# Substitutions in a nanobody against a helix-turn-helix protein

The target is a helix-turn-helix domain-containing protein.

Target sequence: MEYKDDDYLTTQQVAEKFSIHAQTVYRRRKAMELFPQFKSGIFMNGRRFRYKEIRDFMQFVNTPEYKQELKKRQSVIK

Starting nanobody, numbered sequentially along the chain: QVQLQESGGGLVQAGGSLRLSCAASGSVTAENPWGWYRQAPGKQREFVAISLIKYTVAAGSVKGRFTISRDNAKNTVYLQMNSLEPEDTAVYYCNVRIGGTRYWGQGTQVTVSA

Predicted structure:
């Protein structure tokens, strides 16, 4: 399924597009909340995702930089 | 295969600005994360910023001061560094990830004097 930048996806559509389980989408949503530019793509209390944000976030997840940055941001909250 | 060439480094006073450039000698697309790292003497190489398809991510230590951008037509990524501090002194490395392979430039020295 090809999506456009401003398409809004359900959890199931995200799971299918990126070949991940729904529980993984939930974990990705929680991580996105720590990155303001990606948090802006979460709507309806996490029931909808704007494609451009979740697409780029999933690209970032696939880099080694993601885990380092996530850990740093999580430690600030604690 | 891709070769990366950095330029734009130099000596600048604290509070100043520099713009780094990194030109690629091969095809790089929007799907290839392209970014910058730096390494200060006696420290580990650290992440600075990365450009994704539409969005960018910057390390907390440079957020708001450094801006990464890319010009796909020129096959080049840039790092605009503002409000430079002596702690930003380092060799800055460009890198791009194509498939599972990371390509690195040779680095450009940035020195920020008090």
């Amino acid at each position: 399924m090809e999506y456009k930048d401003d398409d809004y996806l359900t959890t199931q559509q995200v799971a299918e597009k990126f070949s991940i389980h729904a529980q993984t989408v939930y974990r990705r949503r929680k991580a996105m909340e720590l990155f303001p530019q990606f948090k802006s793509g979460i709507f309806m209390n996490g029931r909808r995702f704007r494609y451009k944000e979740i697409r780029d976030f999933m690209q970032f997840v696939n880099t080694p930089e993601y885990k380092q940055e996530l850990k740093k941001r999580q430690s600030v909250i604690k | 295969q891709v070769q990366l060439q950095e330029s734009g480094g130099g000596l600048v006073q604290a509070g100043g600005s520099l713009r780094l450039s990194c030109a690629a000698s091969g095809s790089v697309t929007a799907e290839n994360p392209w970014g910058w790292y730096r390494q200060a003497p006696g420290k580990q190489r650290e992440f600075v910023a990365i450009s994704l398809i539409k969005y960018t991510v910057a390390a907390g230590s440079v957020k708001g001061r450094f801006t990464i951008s890319r010009d796909n037509a020129k096959n080049t990524v840039y790092l605009q560094m503002n409000s430079l501090e002596p702690e930003d002194t380092a060799v800055y490395y460009c890198n791009v990830r194509i498939g599972g392979t990371r390509y690195w430039g040779q680095g450009t020295q940035v020195t920020v004097s008090a």

All structures and outcomes here come from computation, not from measurement in an assay.

## Leu52 to Tyr

Is binding predicted to be lost with Leu52 to Tyr, in the nanobody's CDR2?

Prediction: Yes, it declines sharply relative to the parent, meaning the best design so far. Leu52 rests against the target's Asp56, Gln59 and Phe60, whereas the mutant cannot be placed reliably on the target. A long, rigid phenol probably does not fit the space that leucine fills. The parent keeps Leu52.

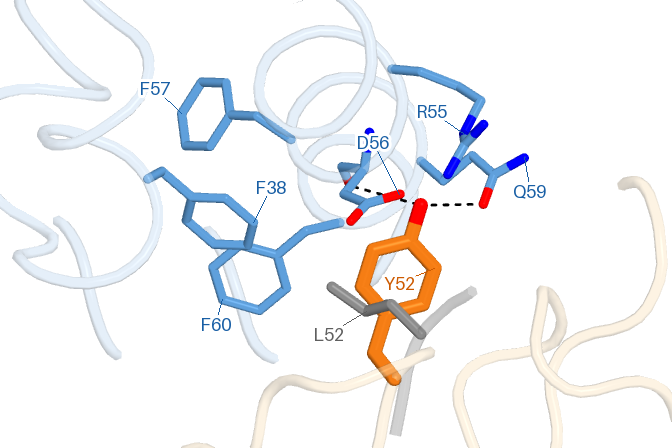
Leu52 to Tyr near target Phe38, Asp56, Gln59 and Phe60, with the old side chain gray, the new one orange and target residues blue. These views use one predicted model apiece and draw its polar contacts as dashes; the discussion ignores those that don't recur across predictions.

## Ile50 to Val

Might the Ile50 to Val mutant, altered in CDR2, be expected to bind more poorly?

Prediction: No, binding should be similar. Both side chains lean against the target's Phe60, and the mutant adds a contact between nanobody Arg102 and target Pro64. Valine is one carbon smaller but still branched and nonpolar, which seems sufficient beside this ring. With no clear gain, Ile50 stays.

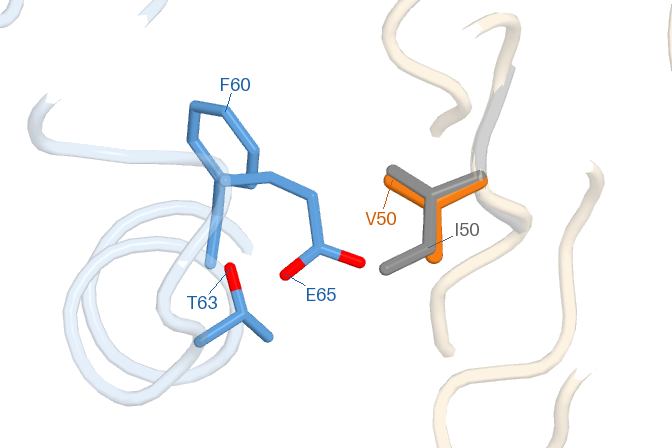
Ile50 to Val, with target Phe60, Thr63 and Glu65.

## Ile53 to Pro

Could you tell me whether Ile53 to Pro, in CDR2, improves predicted affinity?

Prediction: No, affinity drops steeply. Ile53 lies against the target's Arg55 and Gln59, and its backbone hydrogen-bonds to Asp56 and Gln59. The mutant has no dependable bound structure. Proline lacks an amide hydrogen and restricts the backbone, so it likely disrupts this bonding. It is not kept.

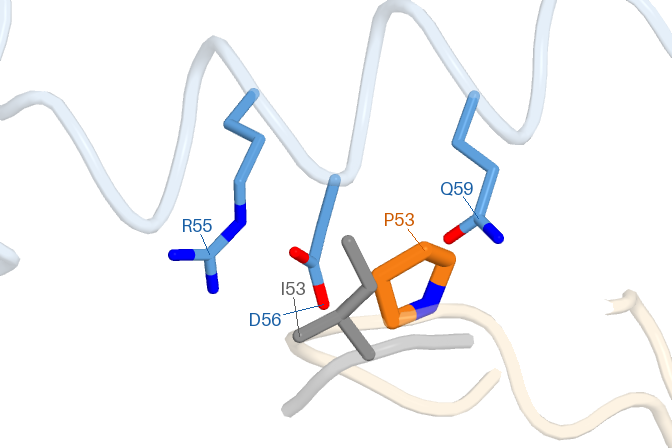
Ile53 to Pro, laid onto the parent's pose, with target Arg55, Asp56 and Gln59.

## Ala30 to Asp

Is the Ala30 to Asp mutant, altered in CDR1, a poorer predicted binder than the parent?

Prediction: Yes, a much poorer one. Alanine and aspartate each only graze the target's Gln59, although nanobody Ile53 loses its side-chain contact with that residue. So small a change in contacts does not explain so large a decline. Ala30 is retained.

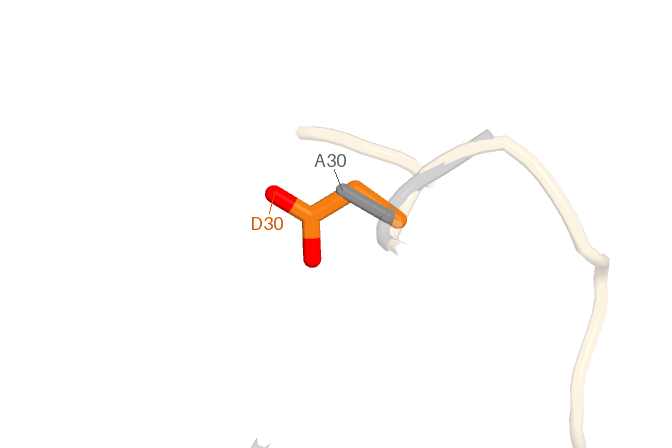
Ala30 to Asp, with no target residue close enough to be drawn.

## Tyr55 to Lys

Is Tyr55 to Lys, in CDR2, predicted to strengthen or weaken binding?

Prediction: It weakens binding greatly. Tyr55 nestles among the target's Gln37, Phe38, Lys52, Glu53 and Asp56, hydrogen-bonding to Glu53 and, through its backbone, to Asp56. With lysine, the complex becomes uncertain. A positive charge may be unwelcome beside the target's Phe38 and Lys52, despite the acids nearby. The parent is unchanged.

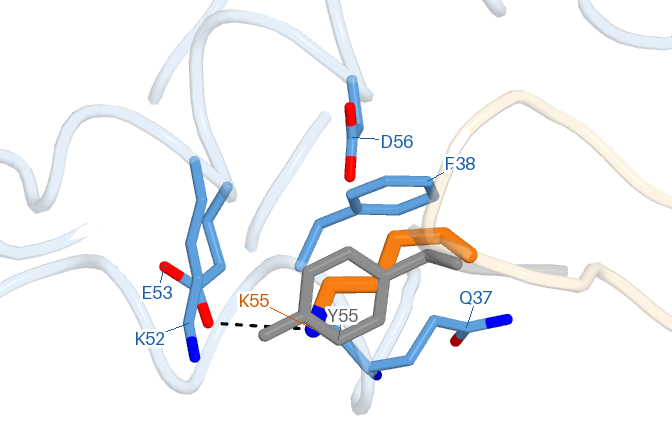
Tyr55 to Lys, with target Gln37, Phe38, Lys52, Glu53 and Asp56.

## Glu31 to Ser

Is Glu31 to Ser, in CDR1, bad news for predicted binding?

Prediction: No, it is neutral news. Either residue hydrogen-bonds to the target's Gln59 through its backbone. That bond needs no particular side chain, which plausibly explains why shortening this one and removing its charge matter little. Glu31 remains.

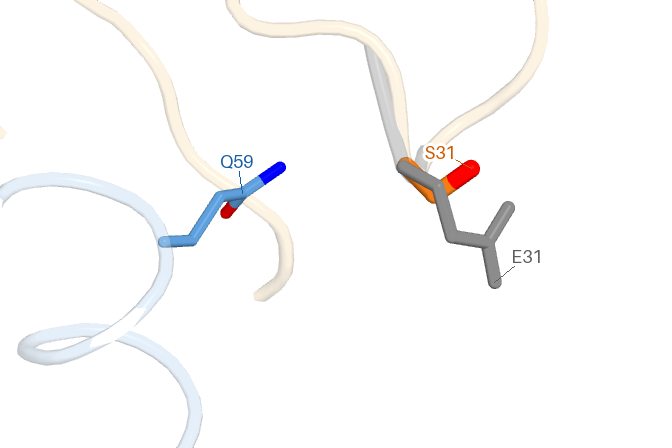
Glu31 to Ser, with target Gln59.

## Ile53 to Thr

Is binding predicted to be lost with Ile53 to Thr, in CDR2?

Prediction: No, it is gained. Threonine preserves the contact with the target's Arg55 and the backbone bonds to Asp56 and Gln59, while trading isoleucine's packing against Gln59 for another hydrogen bond to it. Nanobody Glu31 and Pro33 lose their contacts with Gln59, and Arg102 gains one with target Pro64. Threonine probably suits this polar patch because it adds a hydroxyl while keeping isoleucine's branching at the beta carbon. This mutant becomes the parent.

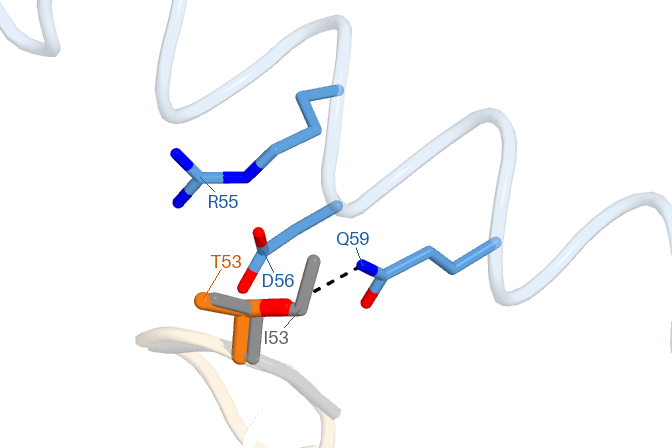
Ile53 to Thr, with target Arg55, Asp56 and Gln59.

## Tyr55 to Gly

Might the Tyr55 to Gly mutant, altered in CDR2, be expected to bind more poorly?

Prediction: Yes, far poorer binding is expected. Of tyrosine's many contacts, glycine retains only a faint one with the target's Asp56. Nanobody Ile50, Leu52 and Thr53 also lose their packing against target Phe60, Asp56 and Arg55, respectively. Nanobody Gly60 gains a backbone bond to target Glu69, but nanobody Lys54 now presses against the like-charged target Arg55. Glycine's flexibility may let the whole loop slip. Tyr55 stays.

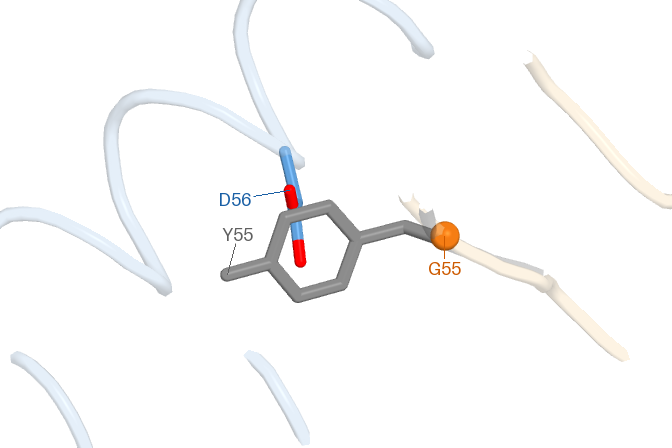
Tyr55 to Gly, with the parent laid onto the mutant's pose and target Asp56 drawn.

## Ile50 to Phe

Could you tell me whether Ile50 to Phe, in CDR2, improves predicted affinity?

Prediction: No, affinity falls a long way. Isoleucine sits against the target's Phe60, but phenylalanine yields no trustworthy complex. Since the smaller valine is tolerated, the likely problem is too much bulk for the available space. The parent keeps Ile50.

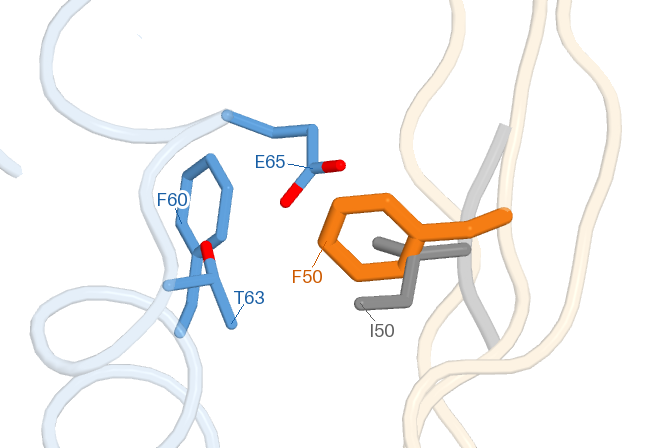
Ile50 to Phe, with target Phe60, Thr63 and Glu65.

## Arg97 to Leu

Is the Arg97 to Leu mutant, altered in CDR3, a poorer predicted binder than the parent?

Prediction: No, it is a better one. Arginine hydrogen-bonds to the backbone of the target's Asn62. Leucine gives up that bond and settles against target Thr63, which nanobody Ile50 now also contacts. A compact nonpolar group seems to suit this spot, perhaps by covering the threonine's methyl group. Leu97 joins Thr53 in the parent.

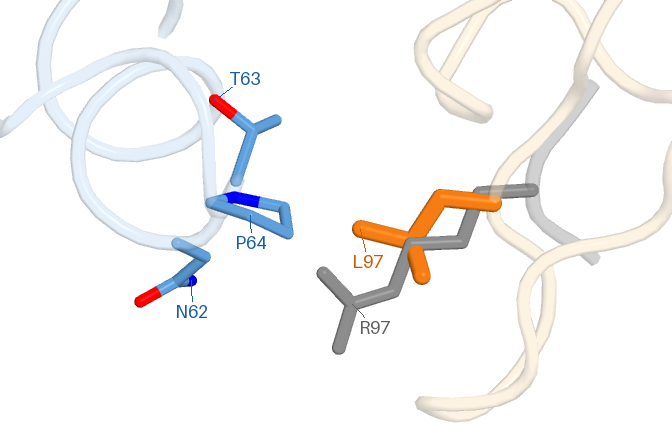
Arg97 to Leu, with target Asn62, Thr63 and Pro64.

## Leu52 to Gln

Is Leu52 to Gln, in CDR2, predicted to strengthen or weaken binding?

Prediction: It weakens binding severely. In the current parent, Leu52 touches the target's Phe38 as well as Asp56, Gln59 and Phe60. The glutamine mutant has no reliable placement. Its size is close to leucine's, so the likelier fault is a polar amide beside two aromatic rings. Leu52 is retained.

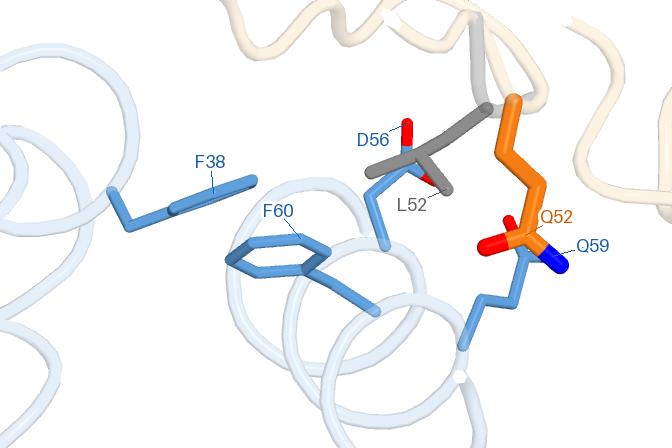
Leu52 to Gln, laid onto the parent's pose, with target Phe38, Asp56, Gln59 and Phe60.

## Ala58 to Leu

Is Ala58 to Leu, in CDR2, bad news for predicted binding?

Prediction: No, it makes little difference. Alanine just brushes the target's Glu69 and Arg73. Leucine forms a backbone hydrogen bond to Arg73, but its larger side chain finds nothing to rest against, which may explain the lack of benefit. Ala58 stays.

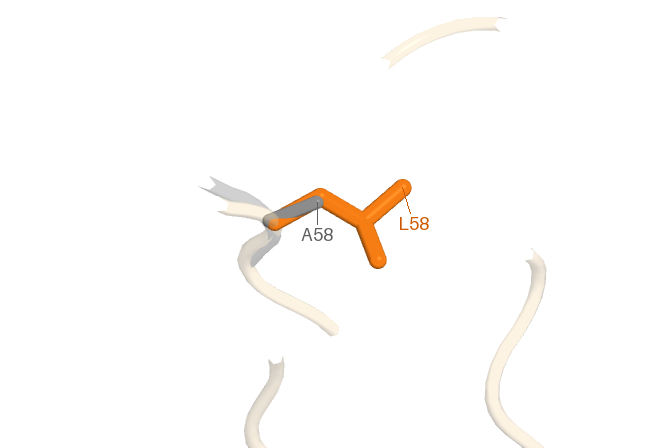
Ala58 to Leu, with no target residue near enough to be drawn.

## Thr53 to Asn

Is binding predicted to be lost with Thr53 to Asn, in CDR2?

Prediction: Yes, it declines sharply. Threonine touches the target's Arg55 and hydrogen-bonds to Asp56 and Gln59, while asparagine leaves the bound arrangement in doubt. Polarity alone is evidently not enough. Isoleucine and threonine share a beta branch that asparagine and proline lack, and it may help shape the loop. Thr53 remains.

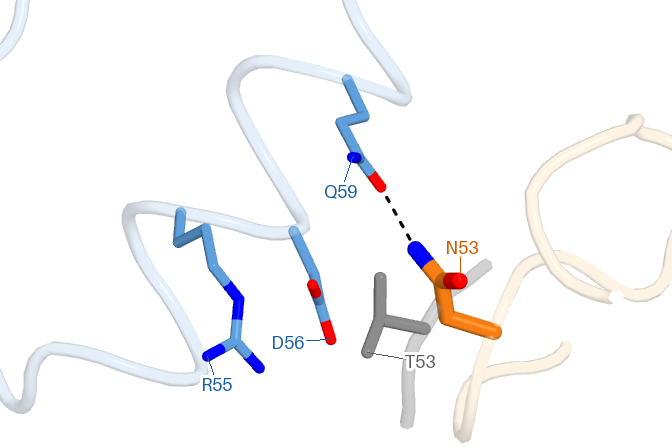
Thr53 to Asn, with target Arg55, Asp56 and Gln59.

## Arg102 to Lys

Might the Arg102 to Lys mutant, altered in CDR3, be expected to bind more poorly?

Prediction: No, it should bind better. Both residues lie against the target's Pro64 and form a salt bridge with Glu65. A positive charge complements that glutamate in either case, and the contacts do not reveal why lysine is preferred. Lys102 joins Thr53 and Leu97 in the parent.

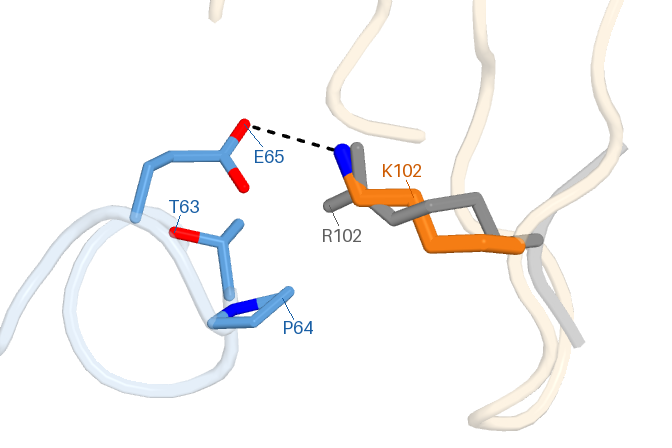
Arg102 to Lys, with target Thr63, Pro64 and Glu65.

## Leu52 to Phe

Could you tell me whether Leu52 to Phe, in CDR2, improves predicted affinity?

Prediction: No, affinity drops heavily. Leucine fits among the target's Phe38, Asp56, Gln59 and Phe60, but the mutant gives no convincing complex. Phenylalanine fares badly even without tyrosine's hydroxyl. Together with the glutamine result, this suggests that the site needs both leucine's shape and its nonpolar character. Leu52 stays.

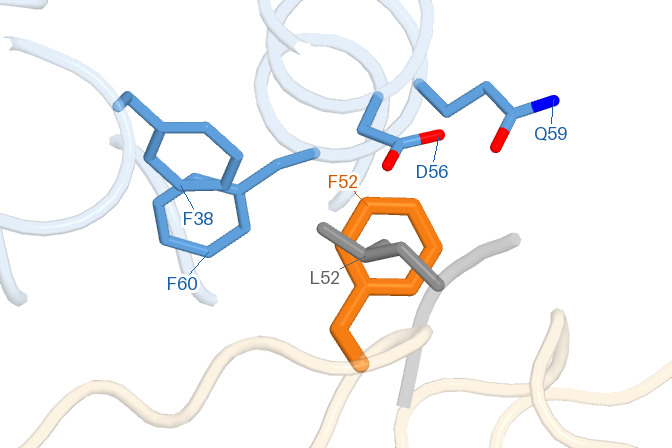
Leu52 to Phe, with target Phe38, Asp56, Gln59 and Phe60.

## Tyr55 to Ala

Is the Tyr55 to Ala mutant, altered in CDR2, a poorer predicted binder than the parent?

Prediction: No, it is roughly equivalent. Alanine loses the contacts with the target's Gln37, Lys52 and Glu53, and nanobody Thr53 loses its backbone bond to target Asp56. Yet alanine still touches Phe38 and Asp56 and keeps its own backbone bond to Asp56. The ring thus appears dispensable, and the glycine and lysine results more likely reflect added flexibility and an ill-suited long, charged side chain. The parent keeps Tyr55.

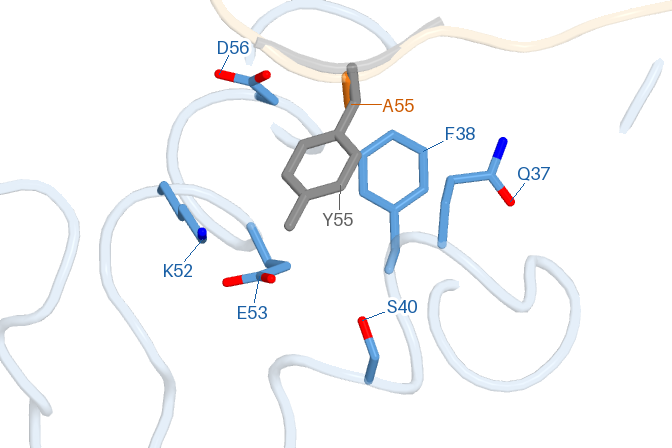
Tyr55 to Ala, with target Gln37, Phe38, Ser40, Lys52, Glu53 and Asp56.

## Leu97 to Gln

Is Leu97 to Gln, in CDR3, predicted to strengthen or weaken binding?

Prediction: It weakens binding. Glutamine keeps leucine's contact with the target's Thr63 and restores the hydrogen bond to the Asn62 backbone that arginine makes. Both polar residues trail leucine, so that bond seems to be worth less than a nonpolar surface against Thr63. Leu97 is retained.

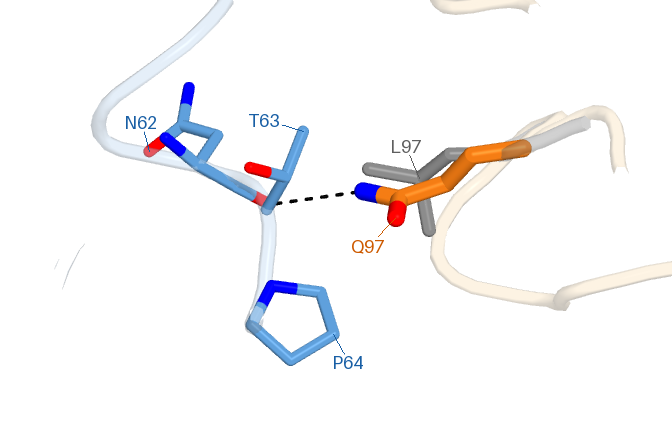
Leu97 to Gln, with target Asn62, Thr63 and Pro64.

## Ala59 to Pro

Is Ala59 to Pro, in CDR2, bad news for predicted binding?

Prediction: Yes, binding suffers. Both residues make only glancing contact with the target's Glu69, so the contacts offer no explanation. Proline may constrain the nanobody's backbone unfavorably. Ala59 stays.

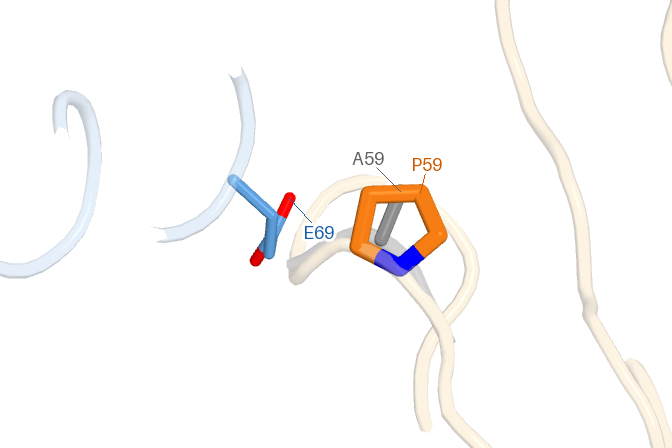
Ala59 to Pro, with target Glu69.

## The resulting design

The best design overall carries Ile53 to Thr, Arg97 to Leu and Arg102 to Lys. It is predicted to bind far better than the starting nanobody, with a confidently modelled interface.

Final sequence: QVQLQESGGGLVQAGGSLRLSCAASGSVTAENPWGWYRQAPGKQREFVAISLTKYTVAAGSVKGRFTISRDNAKNTVYLQMNSLEPEDTAVYYCNVLIGGTKYWGQGTQVTVSA

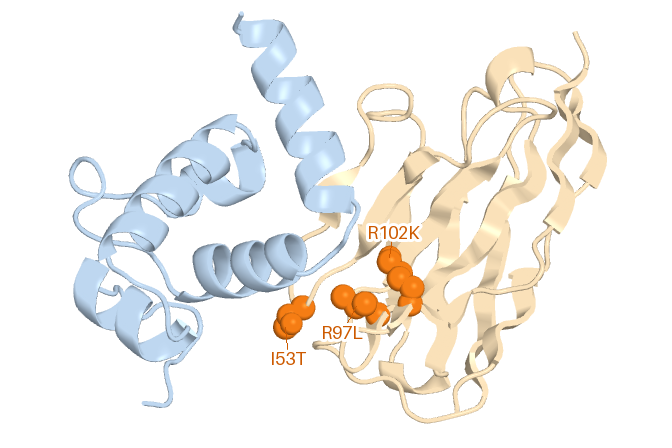
The whole final complex, with the target pale blue, the nanobody pale orange and the side chains that differ from the start as orange spheres.

## What this target wants from a binder

The predictions favor a closely fitted CDR2, with nonpolar side chains against the target's phenylalanines and backbone hydrogen bonds to its Asp56 and Gln59. Nanobody position 52 does best with leucine, while position 50 takes isoleucine or valine beside target Phe60. Position 53 prefers threonine, which combines a beta branch with a hydrogen bond to target Gln59. Position 55 accepts tyrosine or alanine, both of which touch target Phe38 and preserve the backbone bond to Asp56.

In CDR3, the predictions favor nonpolar leucine at position 97 against target Thr63, and lysine over arginine at position 102 opposite target Glu65. Nanobody positions 31 and 58 tolerate the one substitution tried at each.

Other modelled contacts go untested. Nanobody Pro33 touches target Thr63, framework Tyr37 and Phe47 meet target Glu65, and Lys54 pairs with target Asp5. Nanobody Thr56 bonds through its backbone to target Gln37, and Val57 lies against target Phe35, Phe38 and Phe60.

On the nanobody, the predictions argue against aromatic rings at 50 or 52, glutamine at 52, asparagine at 53, glycine or lysine at 55, polar side chains at 97, aspartate at 30 and proline at 53 or 59.